One arginine sits in the middle of this site, on a helix, with the acidic side chains of an antibody reaching toward it. It belongs to our target, a rhodanese domain-containing protein from Erysipelotrichaceae, and the binder is an antibody Fv. Every structure and outcome here is computed, with a prediction of the interface standing in for an experiment.

Here is the target: MLDEQPLIIDVRQPDEFAHGHIPGAINVPLTDIVELTLEDEAILVCQTGRQSFAAKLILDDKGFRTKRMVNGMLQWEGPLE

And here is the starting design: VH: EVKLEESGGGLVQPGGSMKLSCAASGFDISEEIMDWVRQSPEKGLEWVAEIKSGAKKQAIHYAESVKGRFTVSRDDSKSSVYLQMNSLRAEDTGIYYCSGLNFKYWGQGTLVTVSA VL: QVVLTQSPGIMSASPGEKVTITCSASSSATLVYWFQQKPGTSPKLWIYSTAHRMSGVPARFRGSGSGTSYSLTISRMEAEDAATYYCQQINDGSSTFGGGTKLEIK

In silico complex, binder last:
Amino acid sequence: MLDEQPLIIDVRQPDEFAHGHIPGAINVPLTDIVELTLEDEAILVCQTGRQSFAAKLILDDKGFRTKRMVNGMLQWEGPLE
Amino acid sequence: EVKLEESGGGLVQPGGSMKLSCAASGFDISEEIMDWVRQSPEKGLEWVAEIKSGAKKQAIHYAESVKGRFTVSRDDSKSSVYLQMNSLRAEDTGIYYCSGLNFKYWGQGTLVTVSA
Amino acid sequence: QVVLTQSPGIMSASPGEKVTITCSASSSATLVYWFQQKPGTSPKLWIYSTAHRMSGVPARFRGSGSGTSYSLTISRMEAEDAATYYCQQINDGSSTFGGGTKLEIK
């Protein structure tokens, strides 16, 4: 059985997340990222790519595996929740 | 190893034009936001422009001080970013840096001097 | 545009002294970085996202702040810390730097 949907972590503020996010994404604001632990690879998203880069540096320093959506929500053309 | 190298600076008269280049190696710039930042003794560091991945018009932004005079562009196949500077003024004098990976990496800079 | 005001513009500190550099924003900032620059070199990203040290940055450096008020503290000044420090805020489609703080060793 293949799980083809990676964990998506949206590091925007809760009000930004509530106004529309990638279906299935979990909101972990950048200020909370330092507390996050990951068992598997996650894709980090913010609005433009700037905040998710900082989140990736934090999580990489903790030894976790992450990727970024490089232009953030600006490049997302799929549905919103 | 990530490297950024600016070139094309020099002496130019007010009202003149100049094009700067930034060659990147050690990472894939096609997936990254690239920035130009300049530095002068009078103003310190000053952000000039950003160009996001995908290079659509909405993906390019300028500082107010250069809007309408400067144009940033990229050529991802050459791993390069460019800054076309027109209608140059004395206050545009400074060291121009190319920066990548959200300001994590900086080149050594290229000096632009705008003087009569 | 968000204006960042750094204070002080210049300061000196003796070895072992605590140093605090402030960065005040004209409106609330979302992403704040600090840079160290030594003469003849490019700026180096030193502190990212308010408080996180870049790899190789000594633990004596601490960043803090939120909203419109940010600071960079060196708990115990060392000669190698003499440099100019800049804060930066990064928004969607814009960025500004503080005016810099030149830190000298006594």

Binder residues carry H: or L: for the heavy or light chain, target residues have no prefix, and numbering runs sequentially along each chain. Our arginine is Arg50. It forms salt bridges with H:Asp35 and H:Glu50 and a hydrogen bond with H:Asn102, while H:Ile33, H:Phe103, L:Leu31 and L:Ile90 surround it. Nearby lies a nonpolar helical face made of Phe53, Ala54, Leu57 and Ile58. Elsewhere, H:Glu32 pairs with Arg68, and CDR-H2 meets Thr48, Asn71 and Leu74. Each round is compared with the template, the best design up to that point.

We begin with H:N102W, in CDR-H3. Predicted binding is much weaker. The asparagine hydrogen-bonds to Arg50 and rests against both it and Phe53, whereas the tryptophan variant cannot be placed reliably on the target. A large ring is probably a poor substitute for a small amide here.

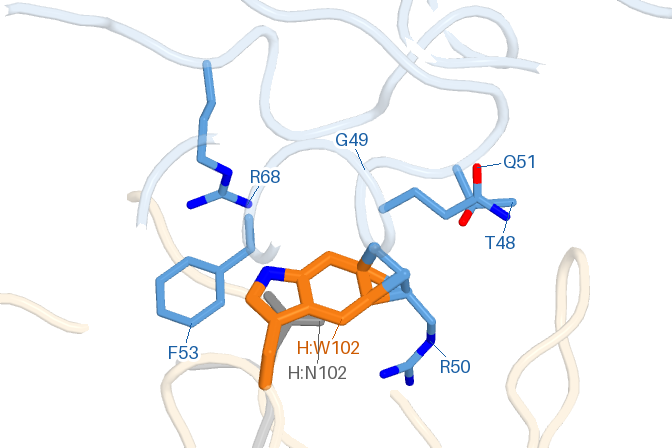
H:N102W beside Arg50, Phe53 and their neighbours, with the old side chain gray, the new one orange and the target's residues blue. In every panel, a dashed line is a polar contact in that particular model; the description keeps to bonds found in a majority of the models.

Round two is H:I33Y/L:Y48F/L:I90K, and predicted binding weakens sharply. Again there is no trustworthy complex to inspect. Both isoleucines lie against Arg50 in the template, so a lysine there could bring like charges together. L:Tyr48, a framework residue, covers Ala54, Leu57 and Ile58 and hydrogen-bonds to the backbone of Ile58, a bond phenylalanine has no hydroxyl to make. We cannot apportion the loss.

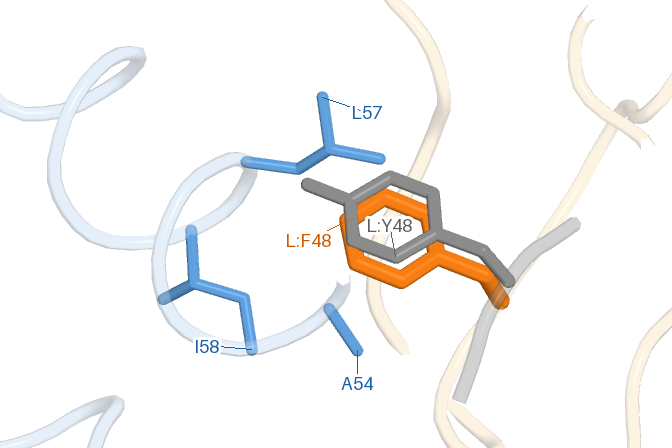
L:Y48F with Ala54, Leu57 and Ile58.

Next comes L:N91G, in CDR-L3, and predicted binding is stronger. Neither residue keeps up a contact with the target, so the contacts offer no explanation. Glycine may let the loop settle more comfortably, but that is a guess. This design becomes the template.

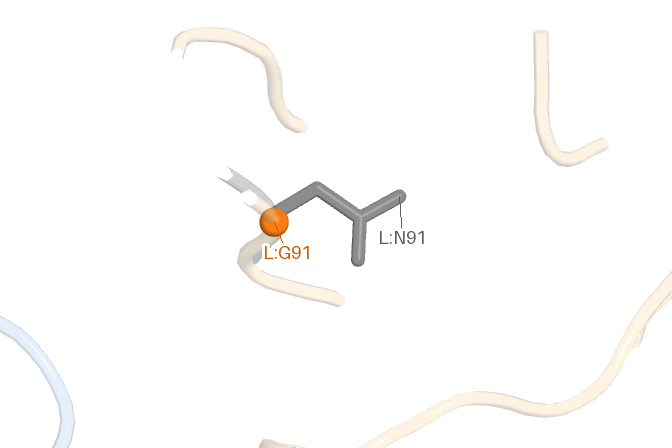
L:N91G, with no target residue near enough to be shown.

With H:N102L/L:Y48L, the model predicts far weaker binding. H:Leu102 touches Phe53 and Ala54 but gives up the hydrogen bond and contact with Arg50, and H:Ile33, H:Phe103 and L:Leu31 lose the arginine too. L:Leu48 still reaches Leu57 and Ile58. A few contacts appear elsewhere, but they seem poor compensation for opening the enclosure around Arg50.

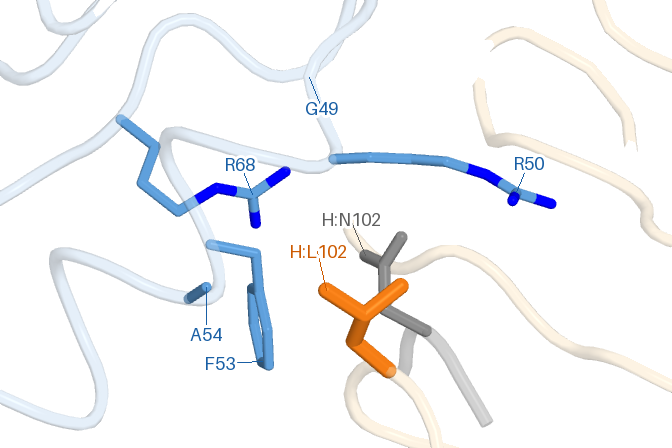
H:N102L with Arg50, Phe53 and Ala54 among the surrounding residues.

Round five brings H:L101F/H:N102G/L:L31E. The predicted binding is weaker. H:Phe101 keeps Phe53 and adds Lys56 of the target, but H:Gly102 has no side chain to offer Arg50. In CDR-L1, the leucine rests against Arg50 and Gln51, while the glutamate only grazes Leu30 and Gln51. So an acid placed near an arginine need not form a salt bridge. The lost Arg50 contacts are a plausible cause, and the template stays.

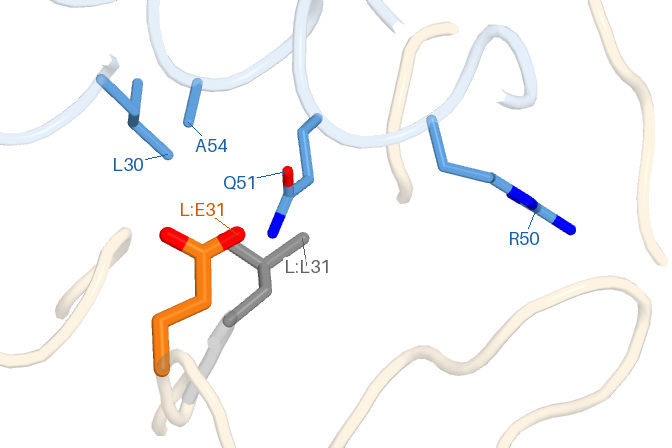
L:L31E with Leu30, Arg50, Gln51 and Ala54.

Now take H:E32Y/H:D35Y/H:N102I. Predicted binding falls a long way, and the model finds no convincing arrangement of the partners. These substitutions remove the acid that pairs with Arg68, an acid that pairs with Arg50, and the amide beside it. Trading so much polar chemistry for uncharged bulk probably leaves the arginines poorly satisfied.

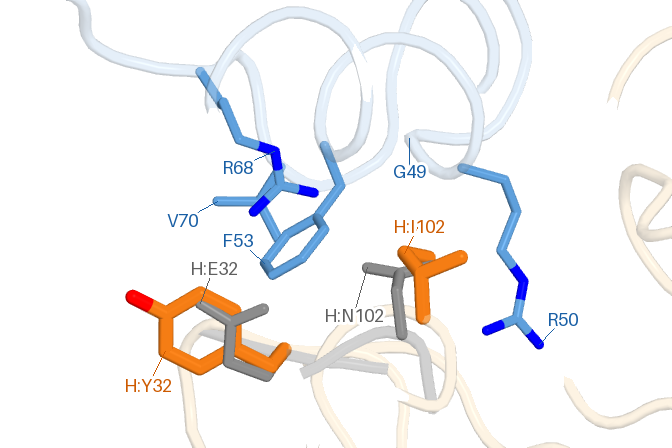
H:N102I and H:E32Y, overlaid on the template's pose, with Arg50, Phe53, Arg68 and Val70.

For H:G54R/H:L101F, binding is predicted to be weaker. H:Gly54 brushes Asn71, and the arginine replacing it finds no lasting partner. H:Phe101 meets Phe53 just as leucine does, and H:Lys56 gains a contact with Glu77. Little here explains the decline. Both variants with H:Phe101 fare worse, though neither tests it alone.

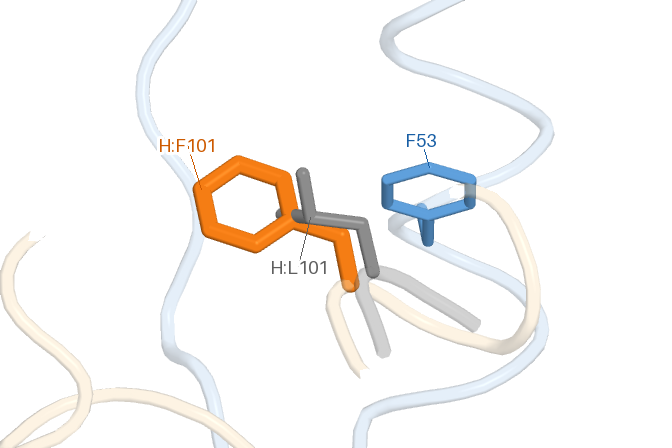
H:L101F with Phe53.

Round eight, H:K57S/L:L31S, gives weaker predicted binding. Position H:57 stays clear of the target with either residue. The visible change is in the light chain, where serine abandons the leucine's contacts with Arg50 and Gln51, and L:His52 slips away from Val34. Together with round five, this suggests that L:31 suits a nonpolar side chain long enough to reach the helix.

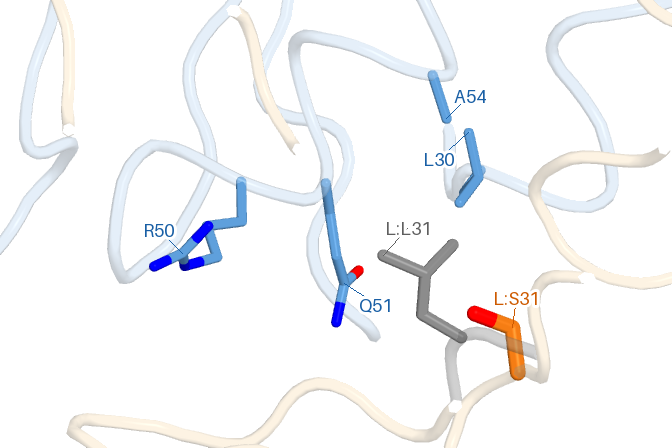
L:L31S with Leu30, Arg50, Gln51 and Ala54.

Then we have H:E31K, in CDR-H1, where predicted binding is essentially unchanged. The glutamate just skims Val70, and the lysine skims Val70 and Arg68. A charge reversal is probably tolerated because the position sits at the rim. The template keeps its glutamate.

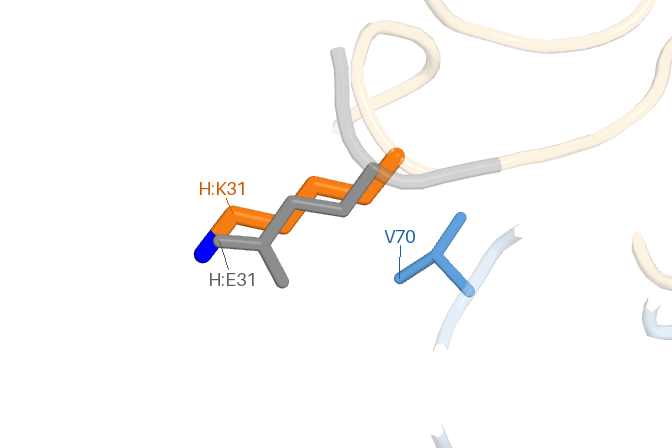
H:E31K with Val70.

Round ten pairs H:S53P/L:G93F, and the prediction is for stronger binding. In CDR-H2, proline preserves the hydrogen bond from the binder's backbone to Asn71 and adds contact with Val70. In CDR-L3, phenylalanine reaches Thr48 and Leu74, which glycine does not. Each adds nonpolar contact at the edge of the site, and either or both may be responsible. Both go into the template.

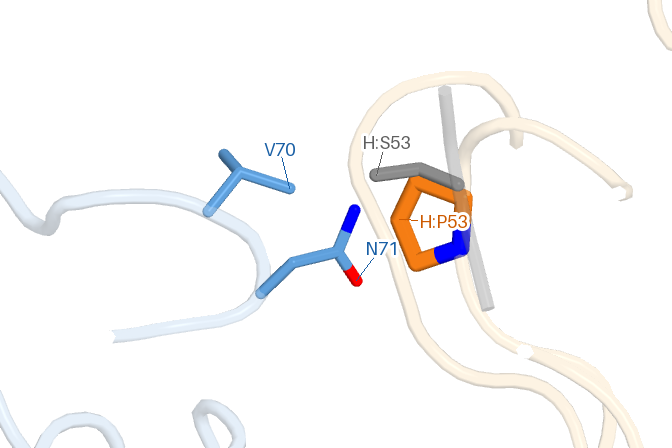
H:S53P with Val70 and Asn71.

On to H:F103Y/L:I90Q/L:F93L. Here predicted binding is far weaker. H:Tyr103 and L:Gln90 still touch Arg50, but they make its surroundings more polar, and L:Leu31 loses hold of it. L:Leu93 misses Thr48 and Leu74, and the backbone bond from H:Pro53 to Asn71 disappears. Both the lining around the arginine and the lost ring at L:93 could matter.

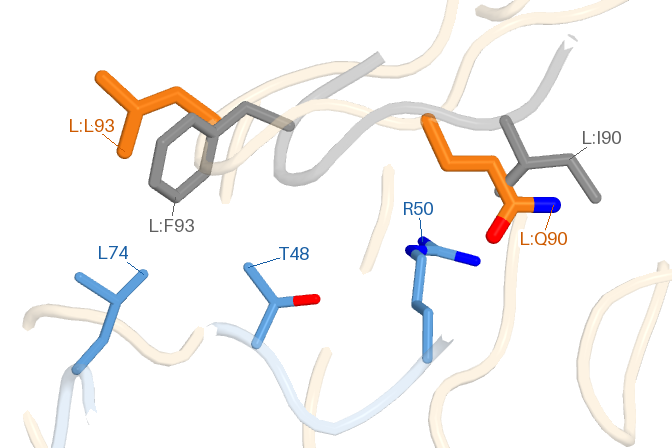
L:I90Q and L:F93L with Thr48, Arg50 and Leu74.

Round twelve is L:Y48W alone, and it leaves predicted binding much weaker. The tyrosine now lies against Leu57 and Ile58. Tryptophan keeps those and adds Ala54, while L:His52 loses Val34. That exchange hardly explains so large an effect, though the bigger ring may disturb the fit nearby. Touching more of the target does not guarantee a better design.

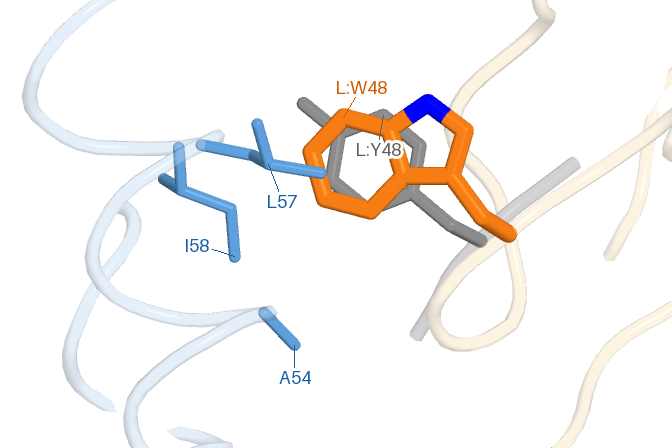
L:Y48W with Ala54, Leu57 and Ile58.

What about H:D35G/L:Y48D? Predicted binding drops steeply. Glycine removes a salt bridge to Arg50, and a new hydrogen bond from H:Asn102 to the arginine's backbone does not rescue the design. L:Asp48 touches Ala54 and Leu57 but loses Ile58, and L:His52 shifts from Val34 toward Leu57. We have taken a charge from where it has a partner and put one on a nonpolar face, and either could be costly.

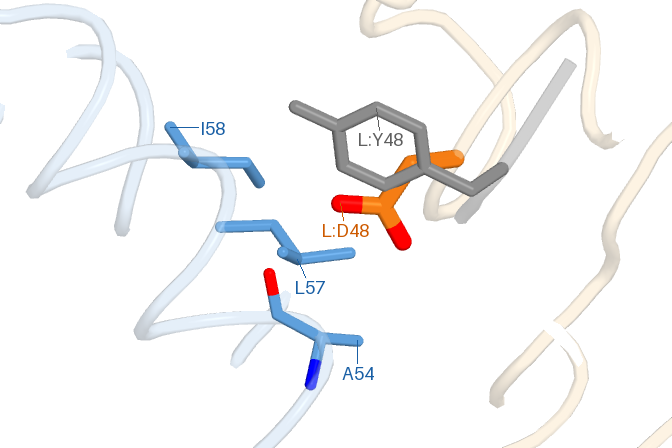
L:Y48D with Ala54, Leu57 and Ile58.

Round fourteen tries H:I33W, which weakens predicted binding. Tryptophan retains the isoleucine's contact with Arg50 and extends to Thr48, and L:Tyr48 gains a hydrogen bond to the backbone of Leu57. Those gains do not account for a loss. Crowding beside the arginine is a reasonable inference, and would also fit the tyrosine variant in round two.

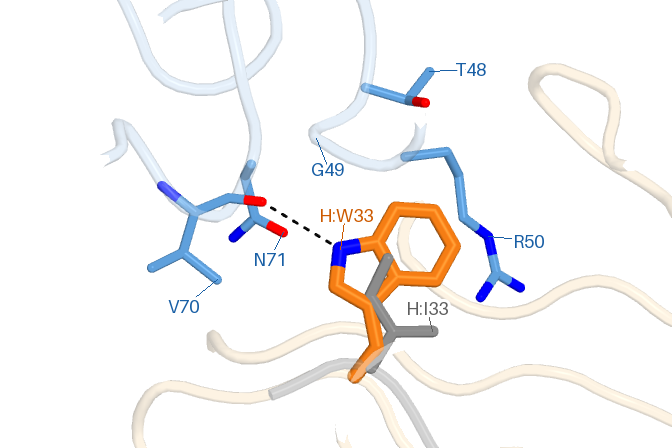
H:I33W with Thr48, Arg50, Val70 and Asn71.

With H:E31K/H:G54K/H:A55G, predicted binding grows stronger. H:Lys31 now rests on Val70, the backbone of H:Lys54 hydrogen-bonds to Asn71, and H:Gly55 comes lightly against Asn71 and Gln75. Further along, H:Lys56 and H:Lys57 form hydrogen bonds from their backbones to Gln75, and H:Lys56 meets Glu77. H:E31K made no clear difference alone on an earlier template, so a reseated CDR-H2 is the likelier explanation, though no substitution can claim the credit. All three are carried forward.

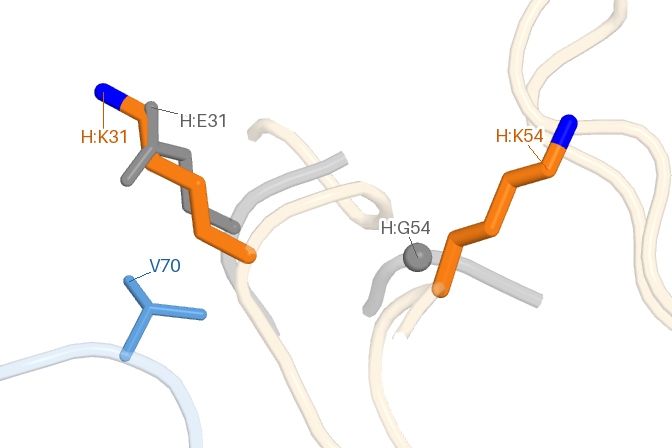
H:E31K and H:G54K with Val70.

Round sixteen is H:P53T, and predicted binding comes out weaker. Threonine still touches Val70 and hydrogen-bonds to Asn71, but the proline's close fit against Asn71 and its backbone bond are gone. H:Lys31 leaves Val70, H:Asn102 loosens its hold on Arg50, and H:Lys52 comes close to that arginine's like charge. Proline probably holds the loop in a useful shape, so it stays.

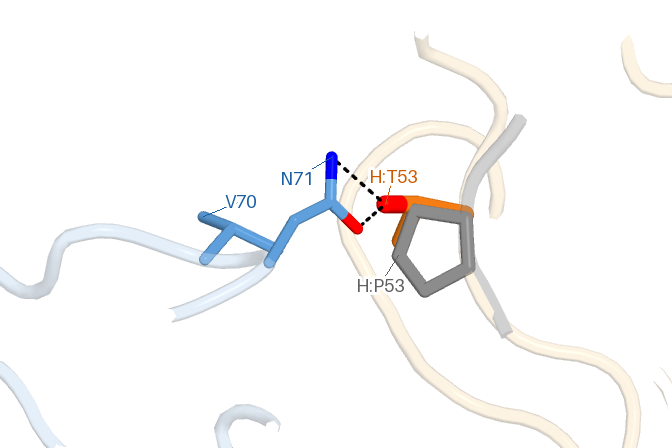
H:P53T with Val70 and Asn71.

The best design overall is therefore the one from round fifteen, carrying H:E31K/H:S53P/H:G54K/H:A55G/L:N91G/L:G93F. Its modelled interface is confident, and its predicted binding is far stronger than at the start.

Here is its sequence: VH: EVKLEESGGGLVQPGGSMKLSCAASGFDISKEIMDWVRQSPEKGLEWVAEIKPKGKKQAIHYAESVKGRFTVSRDDSKSSVYLQMNSLRAEDTGIYYCSGLNFKYWGQGTLVTVSA VL: QVVLTQSPGIMSASPGEKVTITCSASSSATLVYWFQQKPGTSPKLWIYSTAHRMSGVPARFRGSGSGTSYSLTISRMEAEDAATYYCQQIGDFSSTFGGGTKLEIK

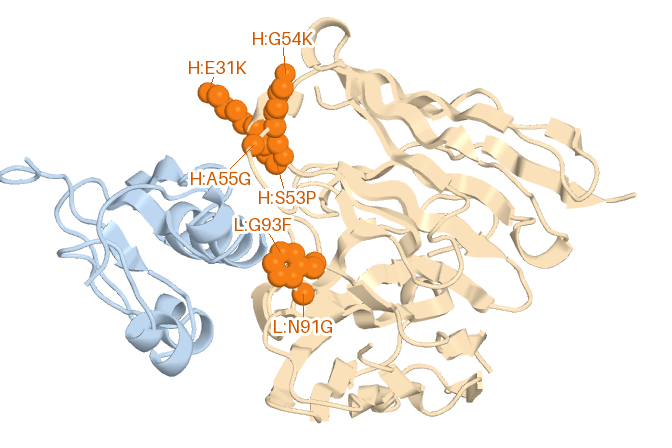
The whole final complex, with the target pale blue, the binder pale orange and the side chains that differ from the start as orange spheres.

So what does this target want? The predictions favor an enclosure for Arg50, with acids at H:35 and H:50, a small hydrogen-bonding amide at H:102, and a nonpolar lining of H:Ile33, H:Phe103, L:Leu31 and L:Ile90. They favor tyrosine at L:48 against Leu57 and Ile58, with H:Leu101 on Phe53 and H:Glu32 facing Arg68. Several of these are tested only in combination, and H:Glu50 is never varied.

The room for predicted improvement lies around that core. The favored design has proline at H:53, a CDR-H2 whose backbone bonds to Asn71 and Gln75, H:Lys56 in a salt bridge with Glu77, glycine at L:91, and an aromatic ring at L:93 against Thr48. The predictions argue against large rings at H:33 or H:102, against replacing L:Tyr48, against making the arginine's lining more polar, and against removing the acids that pair with the target's arginines.